# Tuning a minibinder against a Rhodanobacteraceae DNA-binding protein

The target is a DNA-binding protein from Rhodanobacteraceae, or possibly one domain of it.

Target sequence: MVIKAEREMALRRRFGDVLTLSDLAAVLKYPSVGAILKARSRGRLPLTLVQMPPRRGWFATAAAVAELLCVLEDGRRHVDENEQRTPKPTETIDPEKTY

Starting binder: DYAMAMEHGDLIVFIEVIEDPNDPNKMTINIYLDKKGNTEPDDDPDDILPVAIIDPDGNVTLNKKVVKYLRKKFGVSLEEIILVIIEVIKKVLQ

Modelled complex:
């Protein structure tokens, strides 16, 4: 289990307190900054961007990115918790685990 | 590098500025368009591309596939795109 503070510290070591949109695209695997901007405008970016005067433009805080990553990881683990009642062990075989 | 947005009529304009690390007066500007209030996801690969790019020497290149996509999807004319480019130049370079 990785807590938000540990993810946040790792992000801060790589990028500082905030990520540019190019940094964010790399971390979240968006194909471009344009994809991030359109996702945000369309209500589909799962975090809030901030302005940091006197810097120009929009940024994501390391804290917000860390929280998002933790939420996504926890969602994957909880799916596995329901595994034992799978209706078809045919897929399998998998006593998955993640962890 | 940085990004910003502005409105033009019923469009929202996204402006991505990519600065030259060796010369802060040289930059590439990518211009993207969407309809204000659009909430639809779109799988068309032209949706995420800039409609226009301004290179560090000031040359403007239009992406004809994206121009066509915007006309079909939103009814945006080439003339409107040109007016947007002029406004972006004023906002970023002046």
């Amino acid at each position: 289990m990785v807590i938000k503070a540990e993810r946040e510290m790792a992000l801060r070591r790589r990028f500082g307190d905030v990520l540019t949109l190019s940094d964010l695209a790399a971390v979240l695997k968006y194909p471009s900054v344009g994809a991030i901007l359109k996702a945000r405008s369309r209500g589909r970016l799962p975090l809030t961007l901030v302005q940091m005067p006197p810097r120009r433009g929009w940024f994501a805080t390391a804290a917000a990115v860390a929280e998002l990553l933790c939420v996504l990881e926890d969602g994957r683990r909880h799916v596995d918790e329901n595994e034992q009642r799978t209706p078809k062990p045919t897929e399998t075989i998998d006593p998955e685990k993640t962890y | 590098d940085y990004a910003m947005a502005m409105e033009h009529g019923d469009l929202i304009v996204f402006i991505e500025v990519i600065e030259d690390p060796n010369d802060p007066n040289k930059m590439t500007i990518n211009i993207y368009l969407d309809k204000k209030g659009n909430t639809e996801p779109d799988d068309d690969p032209d949706d995420i591309l800039p409609v226009a790019i301004i290179d560090p020497d000031g040359n403007v290149t239009l992406n004809k596939k994206v121009v066509k996509y915007l006309r079909k999807k939103f009814g945006v004319s080439l003339e409107e795109i040109i007016l947007v480019i002029i406004e972006v130049i004023k906002k970023v370079l002046q």

Every structure here, and every verdict on whether binding rises, falls or holds, is computed rather than measured.

## Step 1: Tyr2 to Arg

Problem: Tyr2, in the binder's first strand, hydrogen-bonds to the target's Arg56 and rests against both it and Gly57. Tyr2 to Arg: keep or toss?

Solution: Toss; predicted binding worsens, and the starting design remains the incumbent, the best so far. Arg2 still touches Arg56 but loses the hydrogen bond and Gly57. Replacing a ring with a positive charge beside another is probably unfavorable.

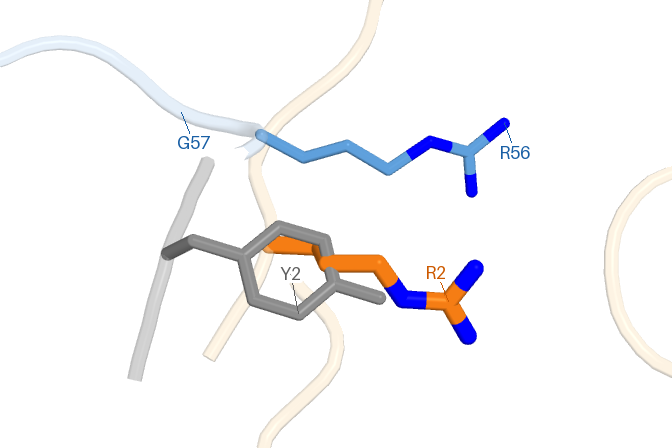
Tyr2 to Arg near Arg56 and Gly57, with the old side chain gray, the new one orange and target residues blue. The close-ups each come from a single predicted structure, whose polar contacts are dashed; a bond that most other predictions lack is treated as absent in the text.

## Step 2: Asp47 to Asn

Problem: The binder's loop residue Asp47 forms salt bridges with the target's Lys38 and Arg42, plus a backbone hydrogen bond to Lys38. How would binding shift with Asn here?

Solution: It would probably not shift, so the incumbent stays. Asn47 gives up the salt bridges but keeps the backbone bond and adds a hydrogen bond to Lys38. That, with new contacts from the binder's loop to Arg42, may compensate for the lost charge.

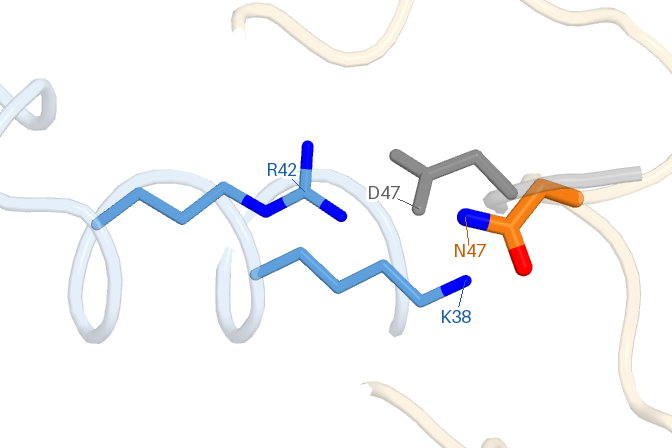
Asp47 to Asn, with the target's Lys38 and Arg42.

## Step 3: Tyr2 to Gln, Phe14 to Trp

Problem: The binder's Tyr2 engages the target's Arg56, while Phe14, in the second strand, lies against the target helix at Leu37, Lys38 and Ser41. After Tyr2 to Gln and Phe14 to Trp, how well does it bind?

Solution: Probably less well than before. Gln2 only grazes Arg56 and Gly57. Trp14 hydrogen-bonds to Leu37's backbone and trades Lys38 for the target's Arg40. Losing the tyrosine is a plausible cause, though either mutation could contribute.

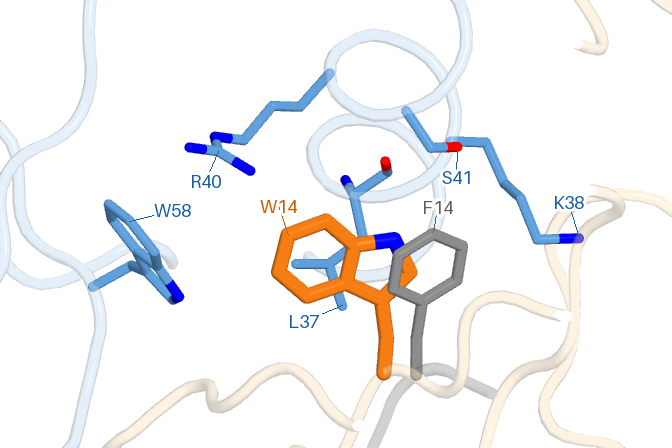
Phe14 to Trp, with the target's Leu37, Lys38, Arg40, Ser41 and Trp58.

## Step 4: Tyr32 to Leu

Problem: Tyr32, in the binder's third strand, covers the target's Gly34. Is binding worse or better with Leu?

Solution: Neither; the prediction is about the same, and Tyr stays. Leu32 touches Gly34 and also the target's Lys38, suggesting that this contact needs no aromatic ring.

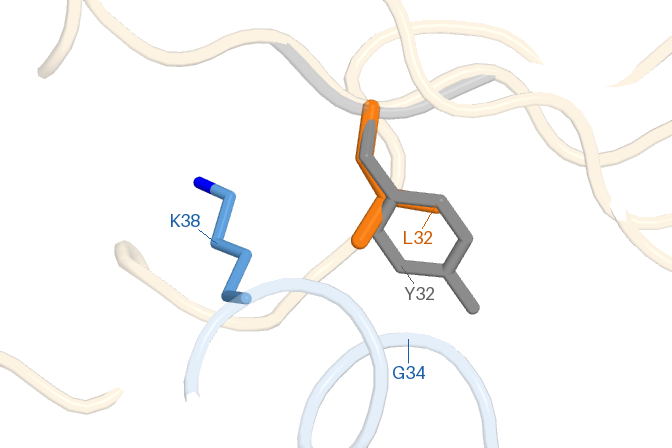
Tyr32 to Leu near the target's Gly34 and Lys38, with the old binder overlaid on the new pose.

## Step 5: Ala3 to Ile, Phe14 to Tyr

Problem: The binder's Ala3 touches the target's Leu37 and makes a backbone-to-backbone hydrogen bond with its Trp58. Phe14 meets Leu37, Lys38 and Ser41. Is the variant with Ala3 to Ile and Phe14 to Tyr worse at binding than the incumbent?

Solution: Yes, it is predicted to be worse. Ile3 contacts the target's Leu21, Leu37 and Trp58 but loses the backbone bond, and Tyr14 loses Lys38. The extra bulk may hold the backbones apart, though neither mutation is tested alone.

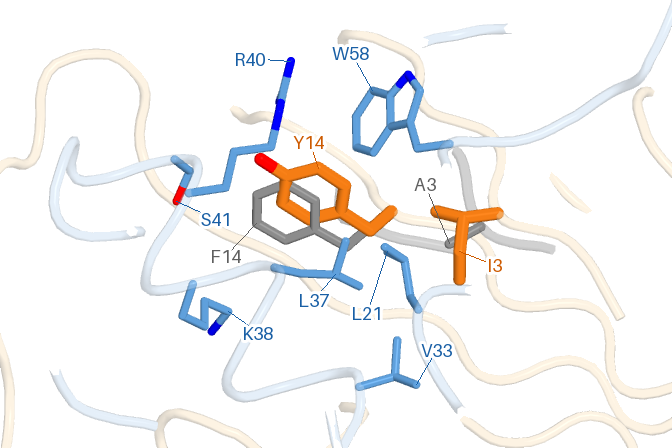
Ala3 to Ile and Phe14 to Tyr, with target residues including Leu21, Leu37, Lys38 and Trp58.

## Step 6: Met4 to Val, Asp47 to Trp

Problem: Met4, in the binder's first strand, brushes the target's Trp58, and Asp47 pairs with its Lys38 and Arg42. Would you expect Met4 to Val and Asp47 to Trp to help engagement?

Solution: No, they should hinder it. The complex cannot be modelled reliably, so the new contacts are unknown. A large ring may suit those charged partners poorly, but Val4 could share the blame.

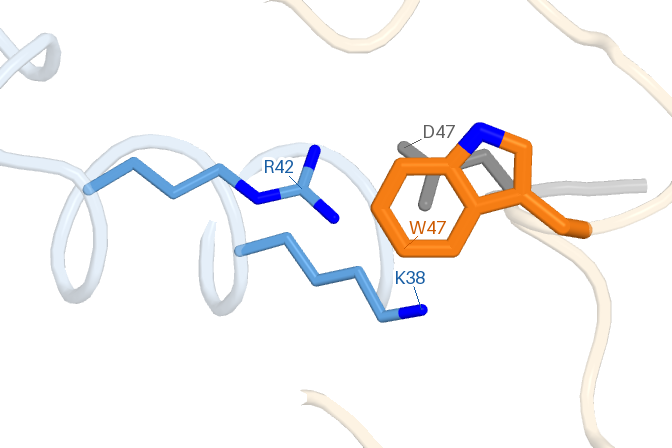
Asp47 to Trp near the target's Lys38 and Arg42, with the variant overlaid on the earlier pose.

## Step 7: Ala3 to Leu

Problem: The binder's Ala3 sits against the target's Leu37, its backbone bonded to that of Trp58. Ala3 to Leu: keep or toss?

Solution: Toss; computed binding declines. Leu3 touches Leu37 and Trp58, but the backbone bond disappears, as it does with Ile. This lone mutation suggests that a small side chain lets the backbones meet, and that this outweighs added hydrophobic surface.

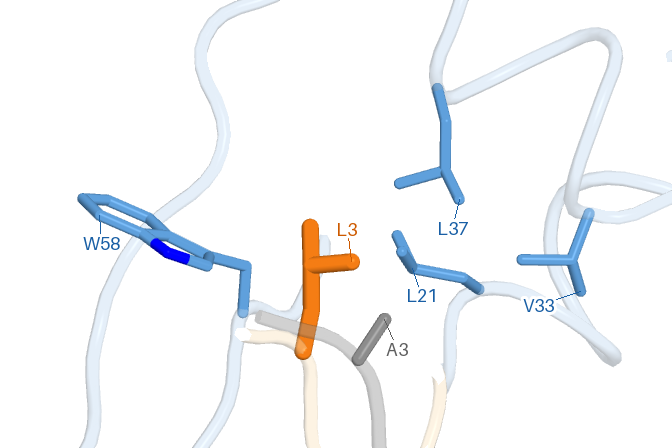
Ala3 to Leu, with the target's Leu21, Val33, Leu37 and Trp58.

## Step 8: Glu16 to Trp

Problem: Glu16, in the binder's second strand, leans on the target's Val33. How would binding shift with Trp in its place?

Solution: It would probably hold steady, leaving the incumbent in place. Trp16 touches the same valine, so its large ring finds no further partner. Elsewhere, the binder's Ala3 reaches the target's Leu21, and its Lys91 and Val92 form backbone hydrogen bonds to the target's Arg56, without evident benefit.

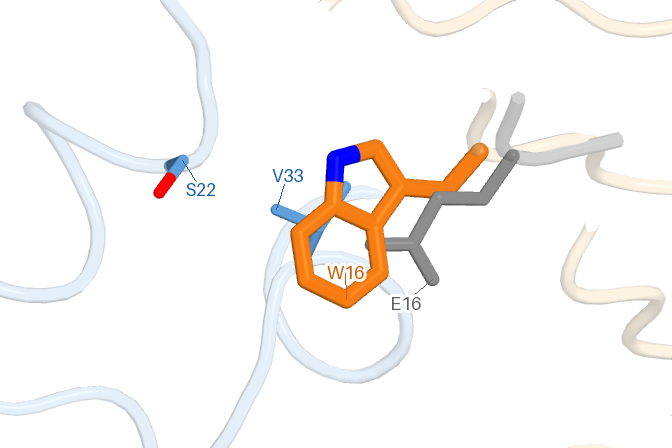
Glu16 to Trp, with the target's Ser22 and Val33.

## Step 9: Tyr2 to Val, Glu40 to Ser

Problem: The binder's Tyr2 lies along the target's Arg56 and Gly57, while its loop residue Glu40 skims the target's Arg42 and Arg44. After Tyr2 to Val and Glu40 to Ser, how well does it bind?

Solution: Likely less well than before. Val2 makes no lasting contact, and Ser40 stays peripheral. Valine can neither hydrogen-bond through its side chain nor stack with arginine, making position 2 the likelier culprit.

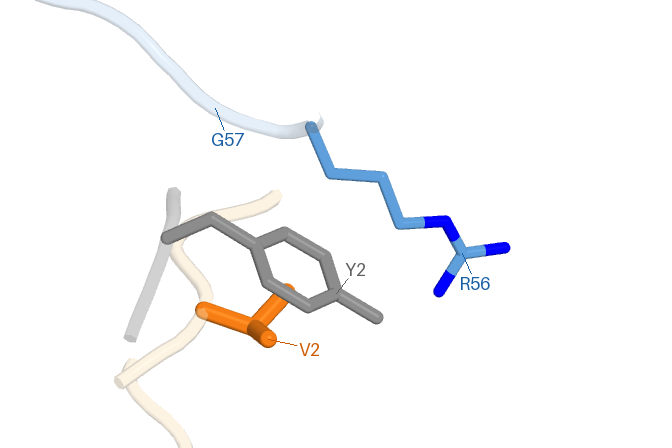
Tyr2 to Val, with the target's Arg56 and Gly57.

## Step 10: Leu33 to Tyr, Thr39 to Tyr

Problem: The binder's Leu33, in the third strand, and Thr39, in a loop, make backbone hydrogen bonds to the target's Lys38 and Arg44, respectively. Is binding worse or better with Tyr at both?

Solution: Worse, by prediction. Both bonds survive, and Tyr39 also meets the target's Arg42, so the contacts don't explain the decline.

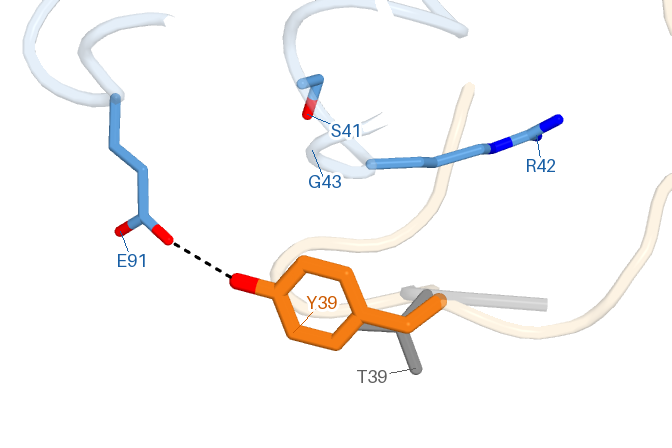
Thr39 to Tyr near the target's Ser41, Arg42, Gly43 and Glu91, with the old binder overlaid on the new pose.

## Step 11: Tyr2 to Arg, Phe14 to Arg

Problem: The binder's Tyr2 holds the target's Arg56, and Phe14 covers its Leu37, Lys38 and Ser41. Does the variant with Arg at both bind worse than the incumbent?

Solution: Yes, far worse in the prediction, with no trustworthy binding arrangement. Arg2 alone costs less, so Arg14 probably adds harm by replacing a hydrophobic ring with a positive charge near Lys38.

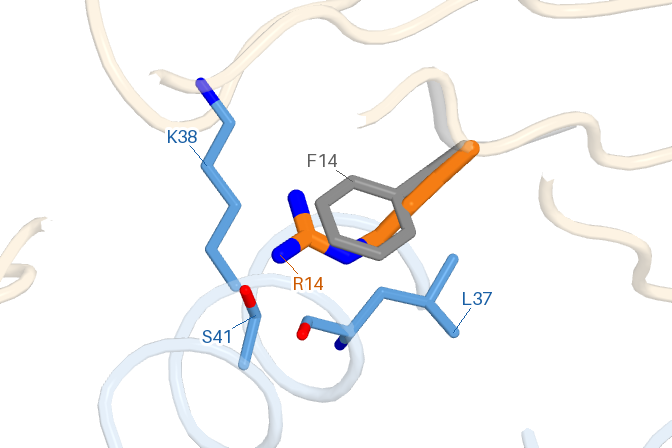
Phe14 to Arg near the target's Leu37, Lys38 and Ser41, with the variant overlaid on the earlier pose.

## Step 12: Glu16 to Asn

Problem: The binder's Glu16 places an acidic side chain against the target's hydrophobic Val33. Would you expect Asn here to help engagement?

Solution: Yes, it should help greatly, and this variant becomes the incumbent. Asn16 still touches Val33. The binder's Ala3 moves from the target's Leu37 to Leu21, and its Lys91 and Val92 gain backbone bonds to the target's Arg56. Trp16 makes the same gains without improving, so they don't explain the result. Perhaps this spot prefers a residue that is both compact and neutral.

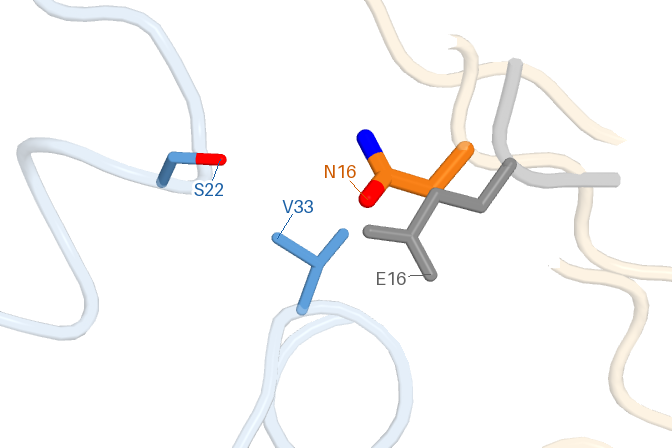
Glu16 to Asn, with the target's Ser22 and Val33.

## Step 13: Tyr32 to Trp, Ile48 to Asn

Problem: The binder's Tyr32 rests on the target's Gly34. Its loop residue Ile48 touches the target's Pro31 and Ala35, with a backbone hydrogen bond to Ser32. Tyr32 to Trp and Ile48 to Asn: keep or toss?

Solution: Keep; predicted binding improves, and both join the incumbent. Trp32 spreads across the target's Ser32, Val33 and Gly34, while Asn48 loses only Ala35. The binder's Asp1 also gains a hydrogen bond to the target's Ser22. Glycine leaves room for a broad ring, which may help, but the credit cannot be divided.

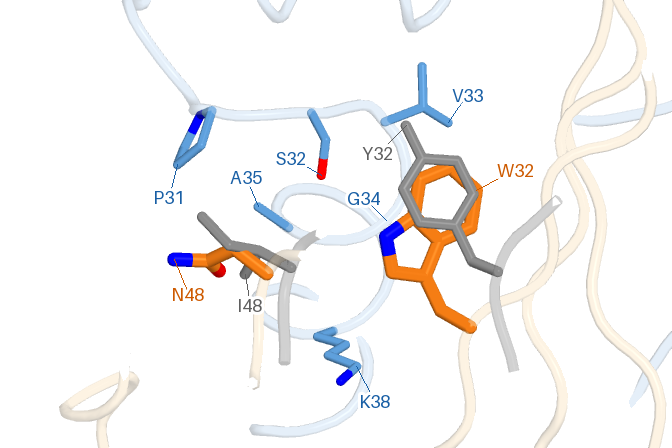
Tyr32 to Trp and Ile48 to Asn, with the target's Pro31 through Ala35 and Lys38.

## Step 14: Asp1 to Ser, Asp43 to Glu

Problem: The binder's Asp1 touches the target's Thr20 and hydrogen-bonds to its Ser22, while the binder's loop residue Asp43 has no stable partner. How would binding shift with Asp1 to Ser and Asp43 to Glu?

Solution: It would probably stay about level, so neither is carried forward. Ser1 only brushes the target's Thr20, Ser22 and Phe59, and Glu43 remains unengaged. The terminal hydrogen bond seems dispensable.

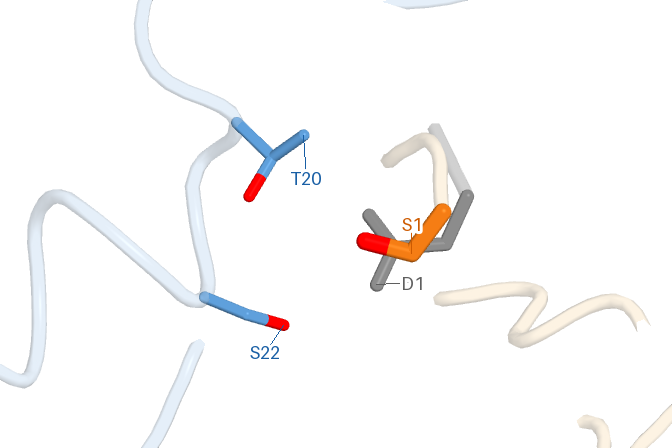
Asp1 to Ser, with the target's Thr20 and Ser22.

## Step 15: Asp42 to Ser, Asn48 to Asp

Problem: The binder's loop residue Asp42 grazes the target's Arg42, and its Asn48 contacts the target's Pro31 and Ser32. After Asp42 to Ser and Asn48 to Asp, how well does it bind?

Solution: Probably better than before, making this the new incumbent. Ser42 stays marginal, while Asp48 keeps Pro31 and the backbone bond to Ser32 and regains the target's Ala35. A negative charge may suit the start of this target helix, although no new salt bridge appears and neither mutation is isolated.

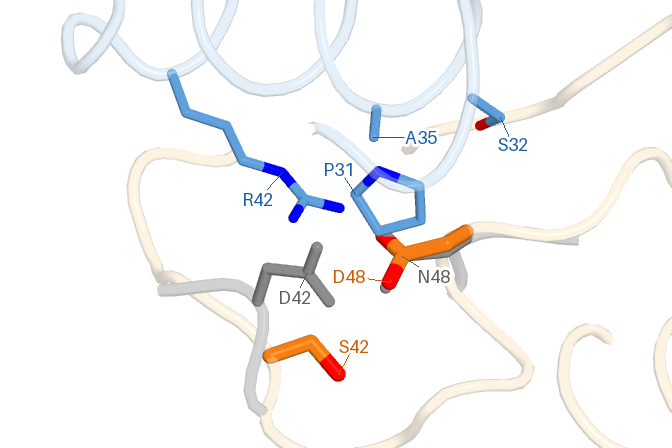
Asn48 to Asp and Asp42 to Ser, with the target's Pro31, Ser32, Ala35 and Arg42.

## Step 16: Thr39 to Ser, Asp47 to Tyr

Problem: The binder's Thr39 makes a backbone bond to the target's Arg44, and Asp47 bridges its Lys38 and Arg42. Is binding worse or better with Thr39 to Ser and Asp47 to Tyr?

Solution: It is modelled as worse. Ser39 loses its bond, Tyr47 finds no steady partner, and the binder's Leu33 lets go of Lys38. The binder's Asp48 picks up a salt bridge to that lysine, apparently too little to compensate. Unlike Asn, a bulky ring at 47 seems unable to maintain this polar network.

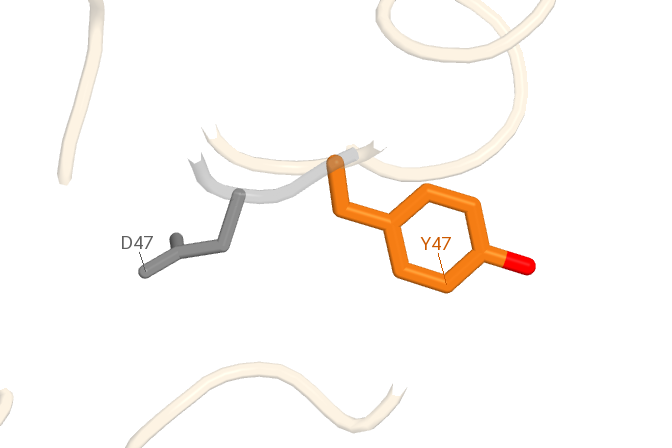
Asp47 to Tyr, with the old binder overlaid on the new pose and no target residue close enough to draw.

## Step 17: Ala3 to Val, Thr39 to Gln

Problem: The binder's Ala3 touches the target's Leu21 and pairs backbones with its Trp58, while Thr39 bonds to the target's Arg44. Does the variant with Ala3 to Val and Thr39 to Gln bind worse than the incumbent?

Solution: Yes, it is predicted to be much worse. Gln39 keeps its backbone bond. Val3 contacts the target's Leu21, Leu37 and Trp58 but loses the backbone pairing, and the binder's Asp1 and Lys91 lose their holds. The echo of Ile and Leu points to position 3, without clearing Gln39.

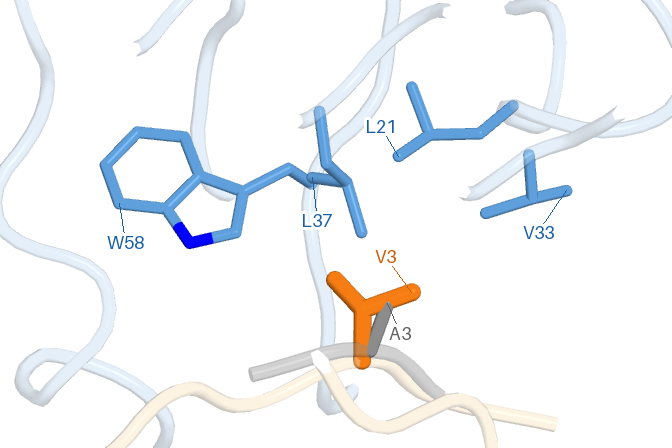
Ala3 to Val near the target's Leu21, Val33, Leu37 and Trp58, with the old binder overlaid on the new pose.

## Step 18: Ile15 to Leu, Glu40 to Gln

Problem: Ile15, in the binder's second strand, makes glancing contact with the target's Leu37, as Glu40 does with its Arg42 and Arg44. Would you expect Ile15 to Leu and Glu40 to Gln to help engagement?

Solution: No, predicted engagement seems unaffected, and the incumbent stands. Leu15 remains marginal, and Gln40 gains a backbone hydrogen bond to Arg42. These look like conservative swaps at the interface's edge.

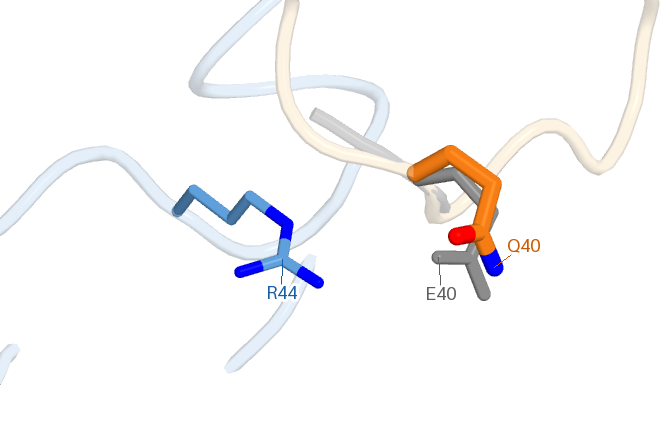
Glu40 to Gln near the target's Arg44, with the old binder overlaid on the new pose.

## The resulting design

The best design comes from step 15 and carries Glu16 to Asn, Tyr32 to Trp, Asp42 to Ser and Ile48 to Asp. It is predicted to bind far better than the start, with a confidently modelled interface.

Final binder: DYAMAMEHGDLIVFINVIEDPNDPNKMTINIWLDKKGNTEPSDDPDDDLPVAIIDPDGNVTLNKKVVKYLRKKFGVSLEEIILVIIEVIKKVLQ

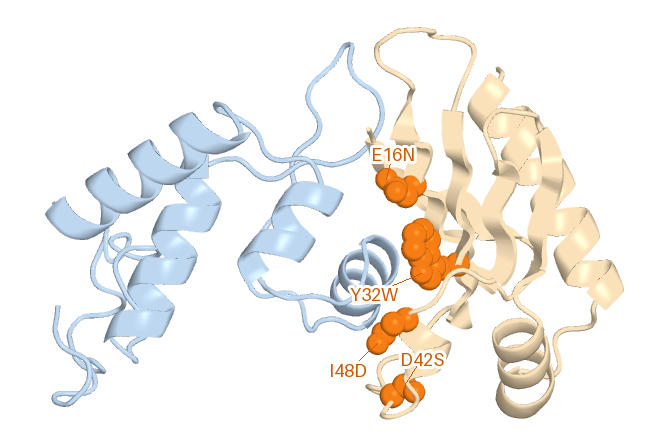
The whole final complex, with the target pale blue, the binder pale orange and side chains that differ from the start as orange spheres.

## What this target wants

At the target loop spanning Arg56 to Trp58, the predictions favor Tyr at binder position 2, to lie against the arginine and hydrogen-bond to it, and a small Ala at 3, which permits backbone pairing with Trp58.

Along the target helix, they favor Phe at 14 against Leu37, Lys38 and Ser41, and a compact, neutral Asn at 16 beside Val33. Trp at 32 over Gly34 and Asp at 48 near Pro31 also belong to the best design, though each arrives with a companion mutation.

The target's Lys38 and Arg42 are best met by small acidic or polar side chains: the binder's Asp34 pairs with Arg42, and Asp or Asn serves at 47. Binder positions 33 and 39 contribute backbone bonds, and no tested variant there improves on Leu and Thr.

The predictions argue against positive charge at 2 or 14, larger hydrophobic residues at 3, and bulky aromatics at 47. Extra contacts alone are a poor guide, especially when they cost a backbone hydrogen bond.